A nanobody against Aquitalea cytochrome c

The surface this nanobody covers, on cytochrome c from Aquitalea sp. LB_tupeE, has two parts: a helical stretch rich in charged side chains, and neighboring loops of prolines and aromatics.

Target: MFFILNNAFASGYEANSSDRVSKLTHLVKEDCAACHGGLLKGGLGPALEKESLVMKSDDYLVKIILNGSPGTPMPPWSQFLTEDDAKWIVKWLRHH

Starting nanobody: DVQLVESGGGVVQPGGSLRLSCVASGYSVSISSAGWYRQAPGKEREKVAHINYNGATYYADSAKGRFTISRDESKNTVYLQMNSLRPEDTAAYYCRALDYPDLNEYWGQGTLVTVSS

Folding the sequences together gives this model.
Amino acid sequence: MFFILNNAFASGYEANSSDRVSKLTHLVKEDCAACHGGLLKGGLGPALEKESLVMKSDDYLVKIILNGSPGTPMPPWSQFLTEDDAKWIVKWLRHH
Amino acid sequence: DVQLVESGGGVVQPGGSLRLSCVASGYSVSISSAGWYRQAPGKEREKVAHINYNGATYYADSAKGRFTISRDESKNTVYLQMNSLRPEDTAAYYCRALDYPDLNEYWGQGTLVTVSS
């Protein structure tokens, strides 16, 4: 009987561990909401509600998170977040 | 080992100014976000100001135009400059940080600001 090392290995390649997920959710609710509004309905940055994101692809949103939006206060996050982290954030935004 | 220590609170007359400091240890303010929150007696805690790692700032409507968040990387310190203070600004003020490499959140113990005529 093996506890599969793949769980630890997969945890090293994915942003989906329960600890990481909790931290990413907190990042969204506190840091992203600072500019996008406390209910994500817009503020300094655009609304991040499901309806506001429906016409934007996952790949586009992931790239905005990682690379920022030049000419705006939306900074690049790639030095702190992985592509998997950004994918998780996009998933959360679409379904929360 | 991470600590945030607020200081600079006190008693001030309406229209006065205070500068709050939040000295960080155990992480670098240059790779984190910081925010100032306040809680008046009997009220919920509210965000007052926020600064991202790139220097972009956000302020609550109640603080906009009167408060300025900033940081000094050489002192590993985050500031809240509060001008034109009003009695409704009376609260305990708390520094919050999110250390981005680990995504760990930290809070200070608070500093009391009293604005009374």
């Amino acid at each position: 009987m093996f506890f599969i090392l793949n769980n630890a290995f997969a945890s090293g390649y994915e942003a989906n561990s329960s600890d990481r997920v909790s931290k990413l959710t907190h990042l969204v609710k506190e840091d992203c909401a600072a500019c996008h509004g406390g209910l994500l309905k817009g503020g300094l940055g655009p609304a991040l509600e499901k309806e506001s994101l429906v016409m934007k692809s996952d790949d586009y949103l992931v790239k905005i998170i990682l690379n920022g939006s030049p000419g705006t206060p939306m900074p690049p996050w790639s030095q702190f977040l992985t592509e998997d982290d950004a994918k998780w954030i996009v998933k959360w935004l679409r379904h929360h | 080992d991470v600590q945030l220590v607020e200081s600079g609170g006190g008693v001030v007359q309406p229209g006065g100014s205070l500068r709050l400091s939040c000295v960080a240890s155990g992480y670098s303010v240059s790779i984190s976000s910081a925010g100032w929150y306040r809680q008046a007696p009997g009220k919920e805690r509210e965000k007052v100001a926020h600064i991202n790692y790139n220097g972009a700032t956000y302020y609550a409507d109640s603080a906009k135009g009167r408060f300025t968040i900033s940081r000094d990387e050489s002192k590993n310190t985050v500031y809240l400059q509060m001008n034109s203070l009003r009695p409704e600004d009376t609260a305990a003020y708390y520094c919050r940080a999110l250390d981005y490499p680990d995504l760990n959140e930290y809070w200070g113990q608070g500093t009391l600001v009293t604005v009374s005529s």

All structures here are computed, and each change in binding is a model's judgment of the interface, not a measurement. Numbering runs sequentially along each chain, with no antibody scheme. Mutations are always in the binder, and the parent is the best design so far.

We begin with S33G and Y100Q. Ser33 in CDR1 and Tyr100 in CDR3 both hydrogen-bond to target Asp31, and the tyrosine also lies against Leu27, Trp77 and Phe80. Per the model, binding moves downward. The mutant has no reliable pose, plausibly because both hydroxyls and the ring are gone.

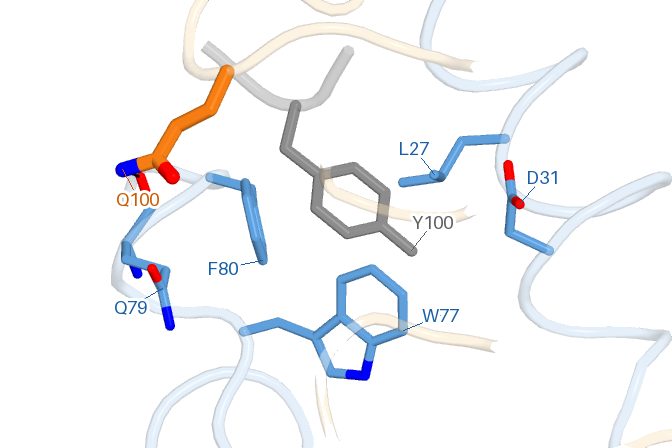
Y100Q near target Leu27, Asp31, Trp77 and Phe80, with the old side chain gray, the new one orange and target residues blue. Only one of the repeated predictions is pictured each time, with dashes for its possible hydrogen bonds; some don't hold up in repeat predictions, and the text doesn't count them.

Consider S33K with N52G, which replace that same serine and a CDR2 asparagine grazing target Asp31 and Cys35. The pair is predicted to worsen binding. Again the docking is uncertain; lysine could complement Asp31 but may be too long here.

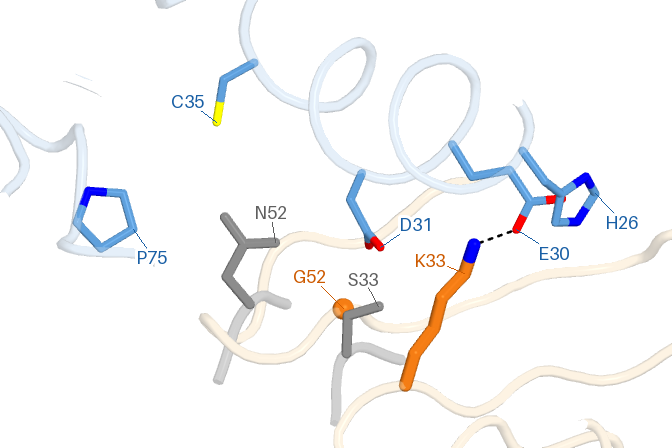
S33K and N52G with target Glu30, Asp31 and Cys35.

Next come H50F, L98T and E105R. His50 in CDR2 rests on target Asp31 and Ala34; in CDR3, Leu98 contacts Leu27 and Asp31, and Glu105 hydrogen-bonds to His26. The computed outcome is an improvement, making this the parent. Phe50 keeps the histidine's partners, Thr98 hydrogen-bonds to Asp31, and Arg105 holds His26 while adding a salt bridge to Glu30. In the shifted pose, Glu30 also gains a bridge from binder Arg96 and loses its bond to framework Tyr37. Better pairing with the acidic helix probably helps, though credit cannot be divided.

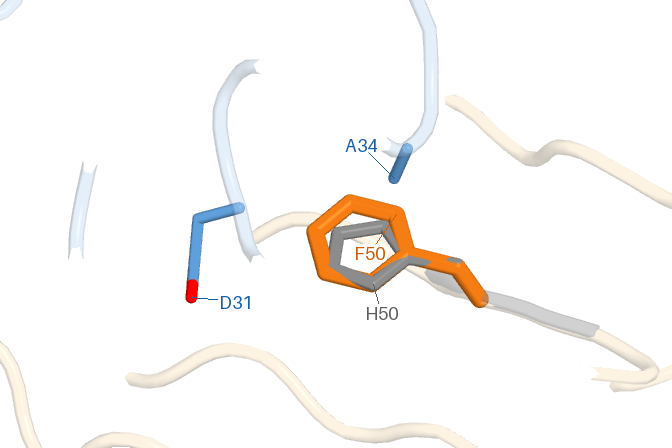
H50F against target Asp31 and Ala34, with the old binder laid onto the new pose.

I31T changes a CDR1 residue lying on target Phe80. Honestly, the mutant looks like an improvement in the prediction, and it is carried forward. Thr31 touches the same ring, so the contacts do not explain the gain.

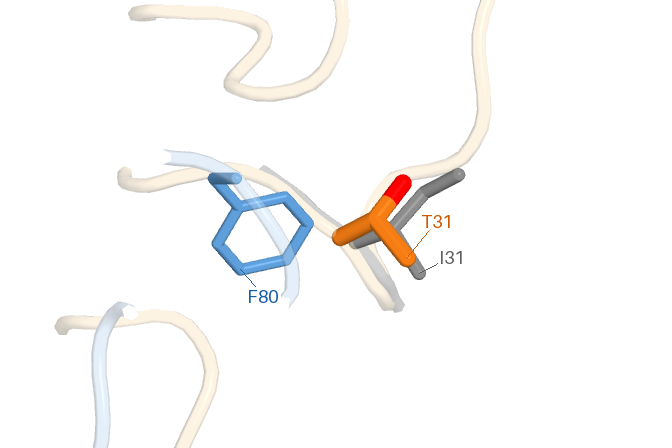
I31T beside target Phe80.

Now take F50V, Y58R and R96K. Phe50 and its CDR2 neighbor Tyr58 meet target Ala34, while Arg96 in CDR3 bridges to Glu14 and Glu30. The predicted verdict is strongly unfavorable, with no dependable placement. Lost aromatic packing could be responsible, as could lysine's shorter reach.

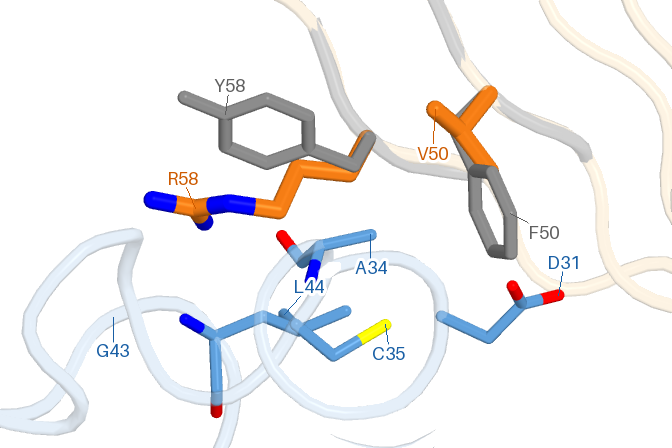
Y58R and F50V near target Asp31, Ala34 and Leu44, with the mutant laid onto the parent's pose.

Y53F, Y58F and Y100M alter the tyrosines at positions 58 and 100, along with Tyr53 in CDR2, which sits on target Pro75 and Phe80 and hydrogen-bonds to the Pro76 backbone. Modelled binding moves sharply downward. All the replacements still pack in a shifted pose, but the bonds to Pro76 and Asp31 from positions 53 and 100 vanish, as does Thr98's. Greasy contact alone seems insufficient.

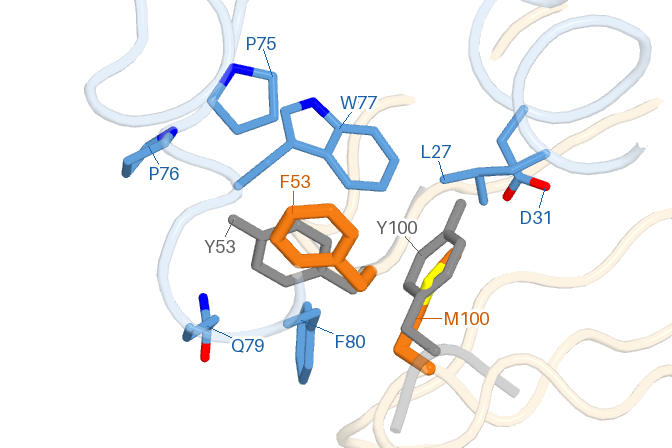
Y100M and Y53F among target Asp31, Pro75, Pro76, Trp77 and Phe80.

Consider R96H and T98E, at the residues pairing with target Glu14 and Glu30, and with Asp31, respectively. They are expected to worsen binding greatly, and the model cannot settle on a pose. Removing a positive charge and adding a negative one probably clashes with this acidic patch.

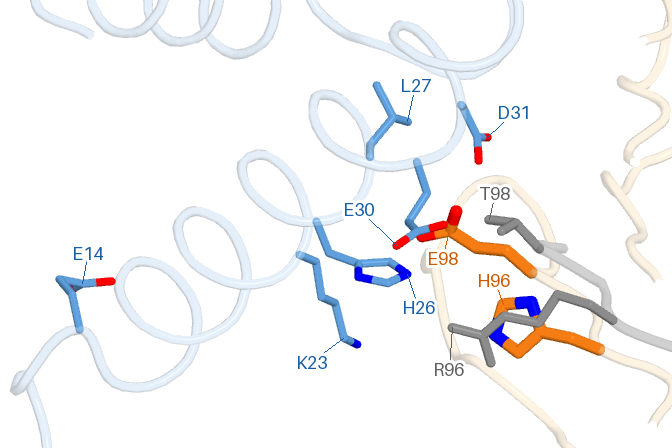
T98E and R96H facing target Glu14, Glu30 and Asp31.

The next changes are Y58V and N104E. Tyr58 touches target Ala34, and Asn104 in CDR3 hydrogen-bonds to Lys23. The predicted outcome is an improvement, and both stay. The pose shifts, costing framework Lys47 its bond to the Glu30 backbone, but Val58 nestles against Ala34, Cys35 and Leu44, and Glu104 forms a salt bridge with Lys23. Either the compact fit or the charge pair could account for it.

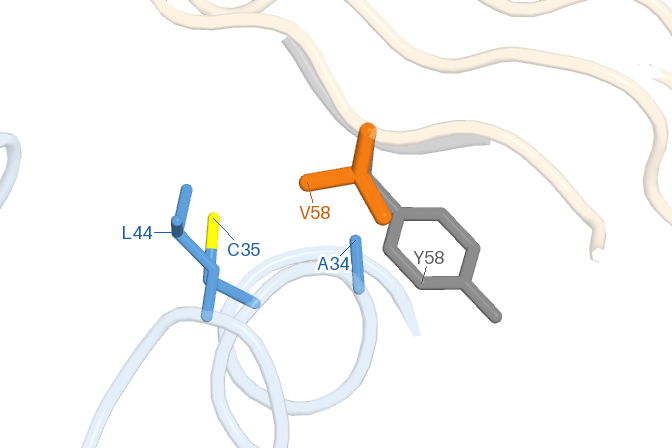
Y58V with target Ala34, Cys35 and Leu44.

In N52L with D102N, the old Asn52 only brushes target Pro75, and Asp102 in CDR3 bonds to Lys23 through its backbone. By the model, this looks like an improvement, and it becomes the parent. Asn102 keeps that bond, while Leu52 packs against Pro75 and Trp77. A nonpolar side chain suits those rings and is the likelier contributor, though it is not tested alone.

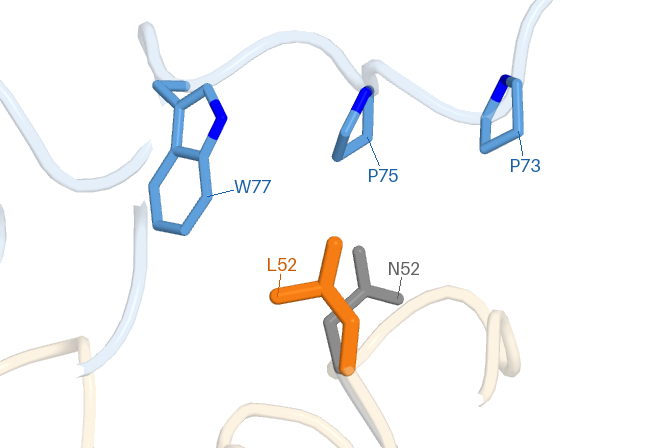
N52L near target Pro73, Pro75 and Trp77.

Then come A56I, where the CDR2 alanine skims target Pro73, and P101R, where the CDR3 proline rests on Phe80. The computed verdict is neutral, so the parent stands. Ile56 reaches Pro73, but Arg101 hardly meets Phe80, and binder Asn54 and Val58 lose their holds on Pro73 and Leu44. Gains and losses may cancel.

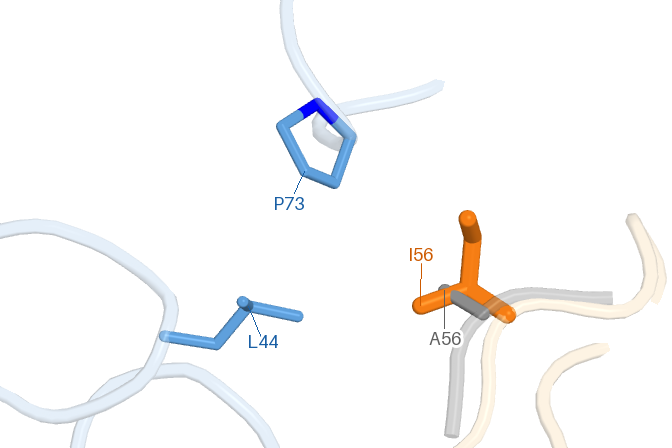
A56I beside target Leu44 and Pro73.

S33N, Y53V and R105F replace residues bonded to target Asp31, the Pro76 backbone, and His26 and Glu30, respectively. Per the model, binding falls steeply. No trustworthy pose emerges, perhaps because polar anchors are disturbed across the whole site.

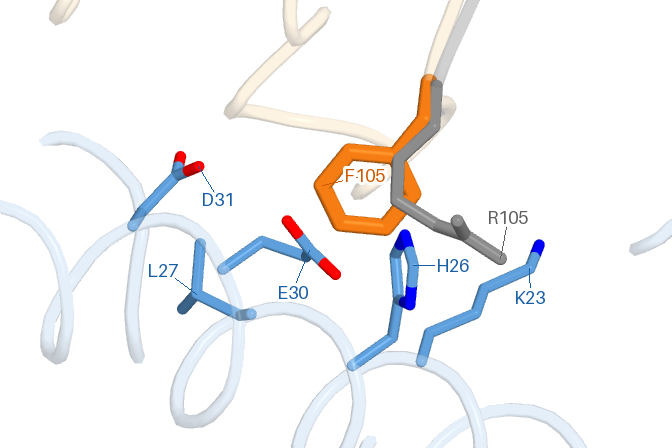
R105F near target His26, Glu30 and Asp31.

Consider A56I, again at the edge of target Pro73, with D99N, at a CDR3 position lacking steady contact. These are predicted to leave binding about where it was, and neither is kept. Asn99 finds no partner, and Ile56 again gains Pro73 as Val58 loses Leu44, suggesting an even trade.

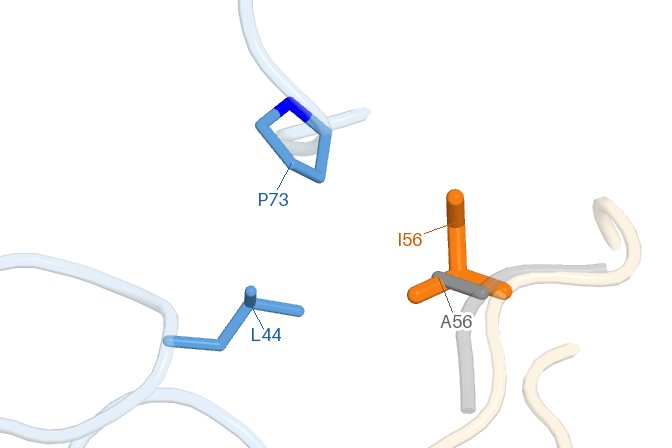
A56I with target Leu44 and Pro73.

Another mutant combines S33T, Y53D and R96H, at residues engaging target Asp31, the Pro75 to Phe80 loop, and Glu30. The modelled outcome is a large decline, without a credible pose. Aspartate against nonpolar rings and a lost positive charge are both plausible causes.

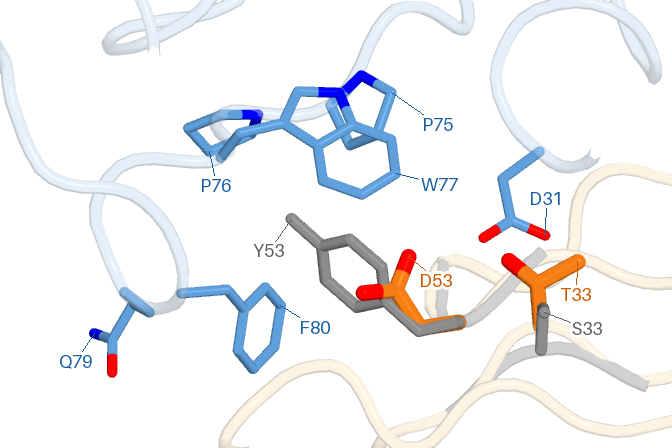
Y53D and S33T with target Asp31, Pro75, Pro76 and Phe80.

Y53L and N102D change the tyrosine on that loop and the residue whose backbone binds target Lys23. Honestly, the prediction looks like a big step backward. The restored Asp102 retains its bond, but Leu53 keeps only Phe80, giving up Pro75 and Pro76. That points toward the tyrosine's loss, without isolating it.

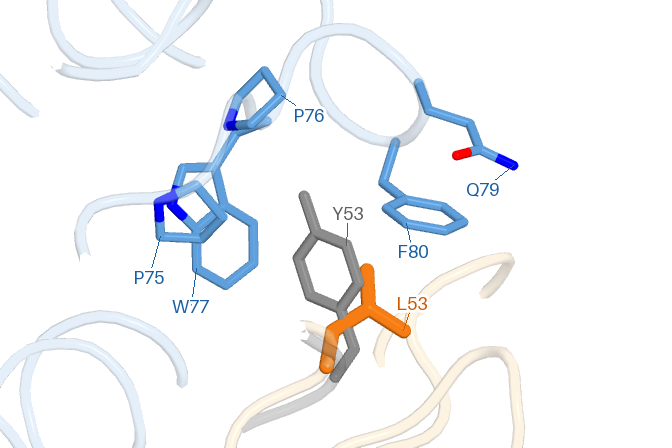
Y53L among target Pro75, Pro76 and Phe80.

Now take N54D and L103S. Asn54 in CDR2 touches target Pro75 and bonds to the Pro73 backbone; Leu103 in CDR3 covers Lys23 and Leu27. The predicted verdict is unfavorable. Asp54 loses the backbone bond, presumably because it lacks a donor. Ser103 bonds to Arg20 but leaves Leu27, and binder Thr98 releases Asp31, apparently a poor exchange.

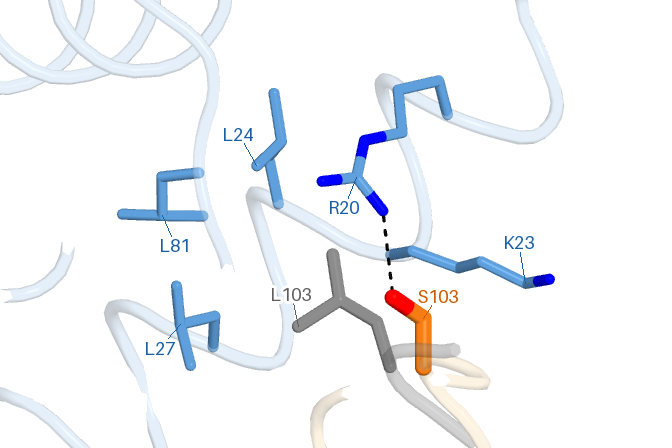
L103S with target Arg20, Lys23 and Leu27.

F50L and A56S alter the ring on target Asp31 and Ala34 and the alanine near Pro73. Computed binding moves far downward. Ser56 remains peripheral, Leu50 keeps only Ala34, and binder residues 52, 54 and 58 each lose a contact. The ring may brace CDR2 as a whole.

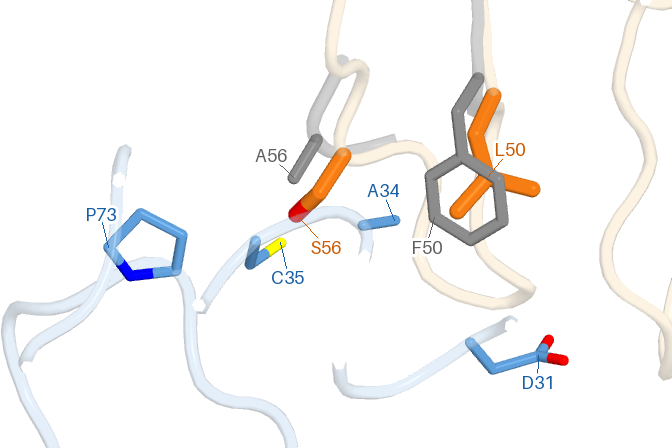
F50L and A56S with target Asp31, Ala34 and Pro73.

Consider Y53M and V58S, replacing the loop-bound tyrosine and the valine on target Cys35 and Leu44. They are expected to worsen binding. Met53 packs on Pro75, Trp77 and Phe80 but cannot supply the hydroxyl bond to Pro76. Ser58 trades its packing for a bond to the Ala34 backbone. Either loss could matter.

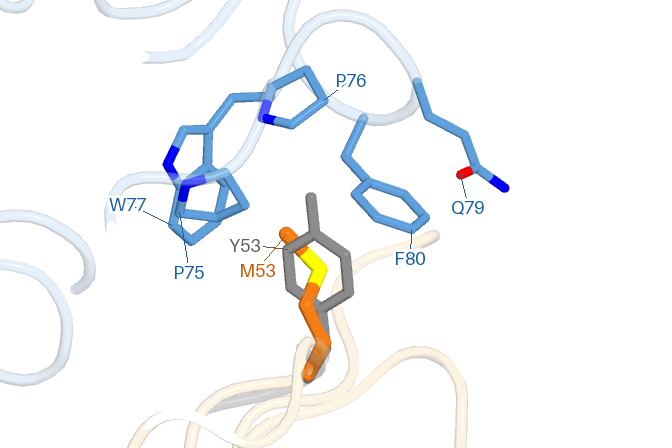
Y53M among target Pro75, Pro76, Trp77 and Phe80.

The best design overall carries I31T, H50F, N52L, Y58V, L98T, D102N, N104E and E105R. It is predicted to bind far better than the start, with moderate confidence in its interface.

Final nanobody: DVQLVESGGGVVQPGGSLRLSCVASGYSVSTSSAGWYRQAPGKEREKVAFILYNGATVYADSAKGRFTISRDESKNTVYLQMNSLRPEDTAAYYCRATDYPNLERYWGQGTLVTVSS

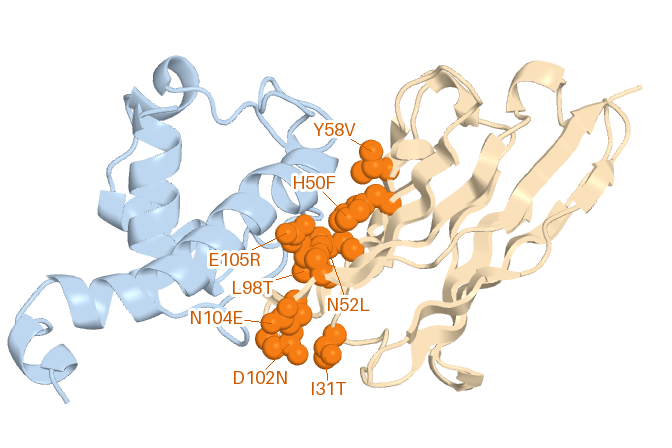
The final complex, with the target pale blue, the binder pale orange and side chains that differ from the start as orange spheres.

Along the target's helix, the predictions favor matched charges and hydrogen bonds: binder Arg96 and Arg105 for Glu30, Glu104 for Lys23, and the hydroxyls of Ser33, Thr98 and Tyr100 for Asp31. Around these they favor nonpolar cover, with Phe50 over Ala34, Leu103 on Leu27, and Val58 on Cys35 and Leu44.

On the loops, they favor Leu52 against Pro75 and Trp77, Thr31 by Phe80, and Asn54 bonding to the Pro73 backbone. Tyrosine seems especially suited to positions 53 and 100, where it both packs and hydrogen-bonds; every mutant replacing either fares worse. The predictions discourage an acid at position 98, smaller side chains at 50, and replacing Ser33 or Arg96, while extra bulk at 56 brings no evident gain. Apart from I31T, these preferences are all inferred from mutations made in combination.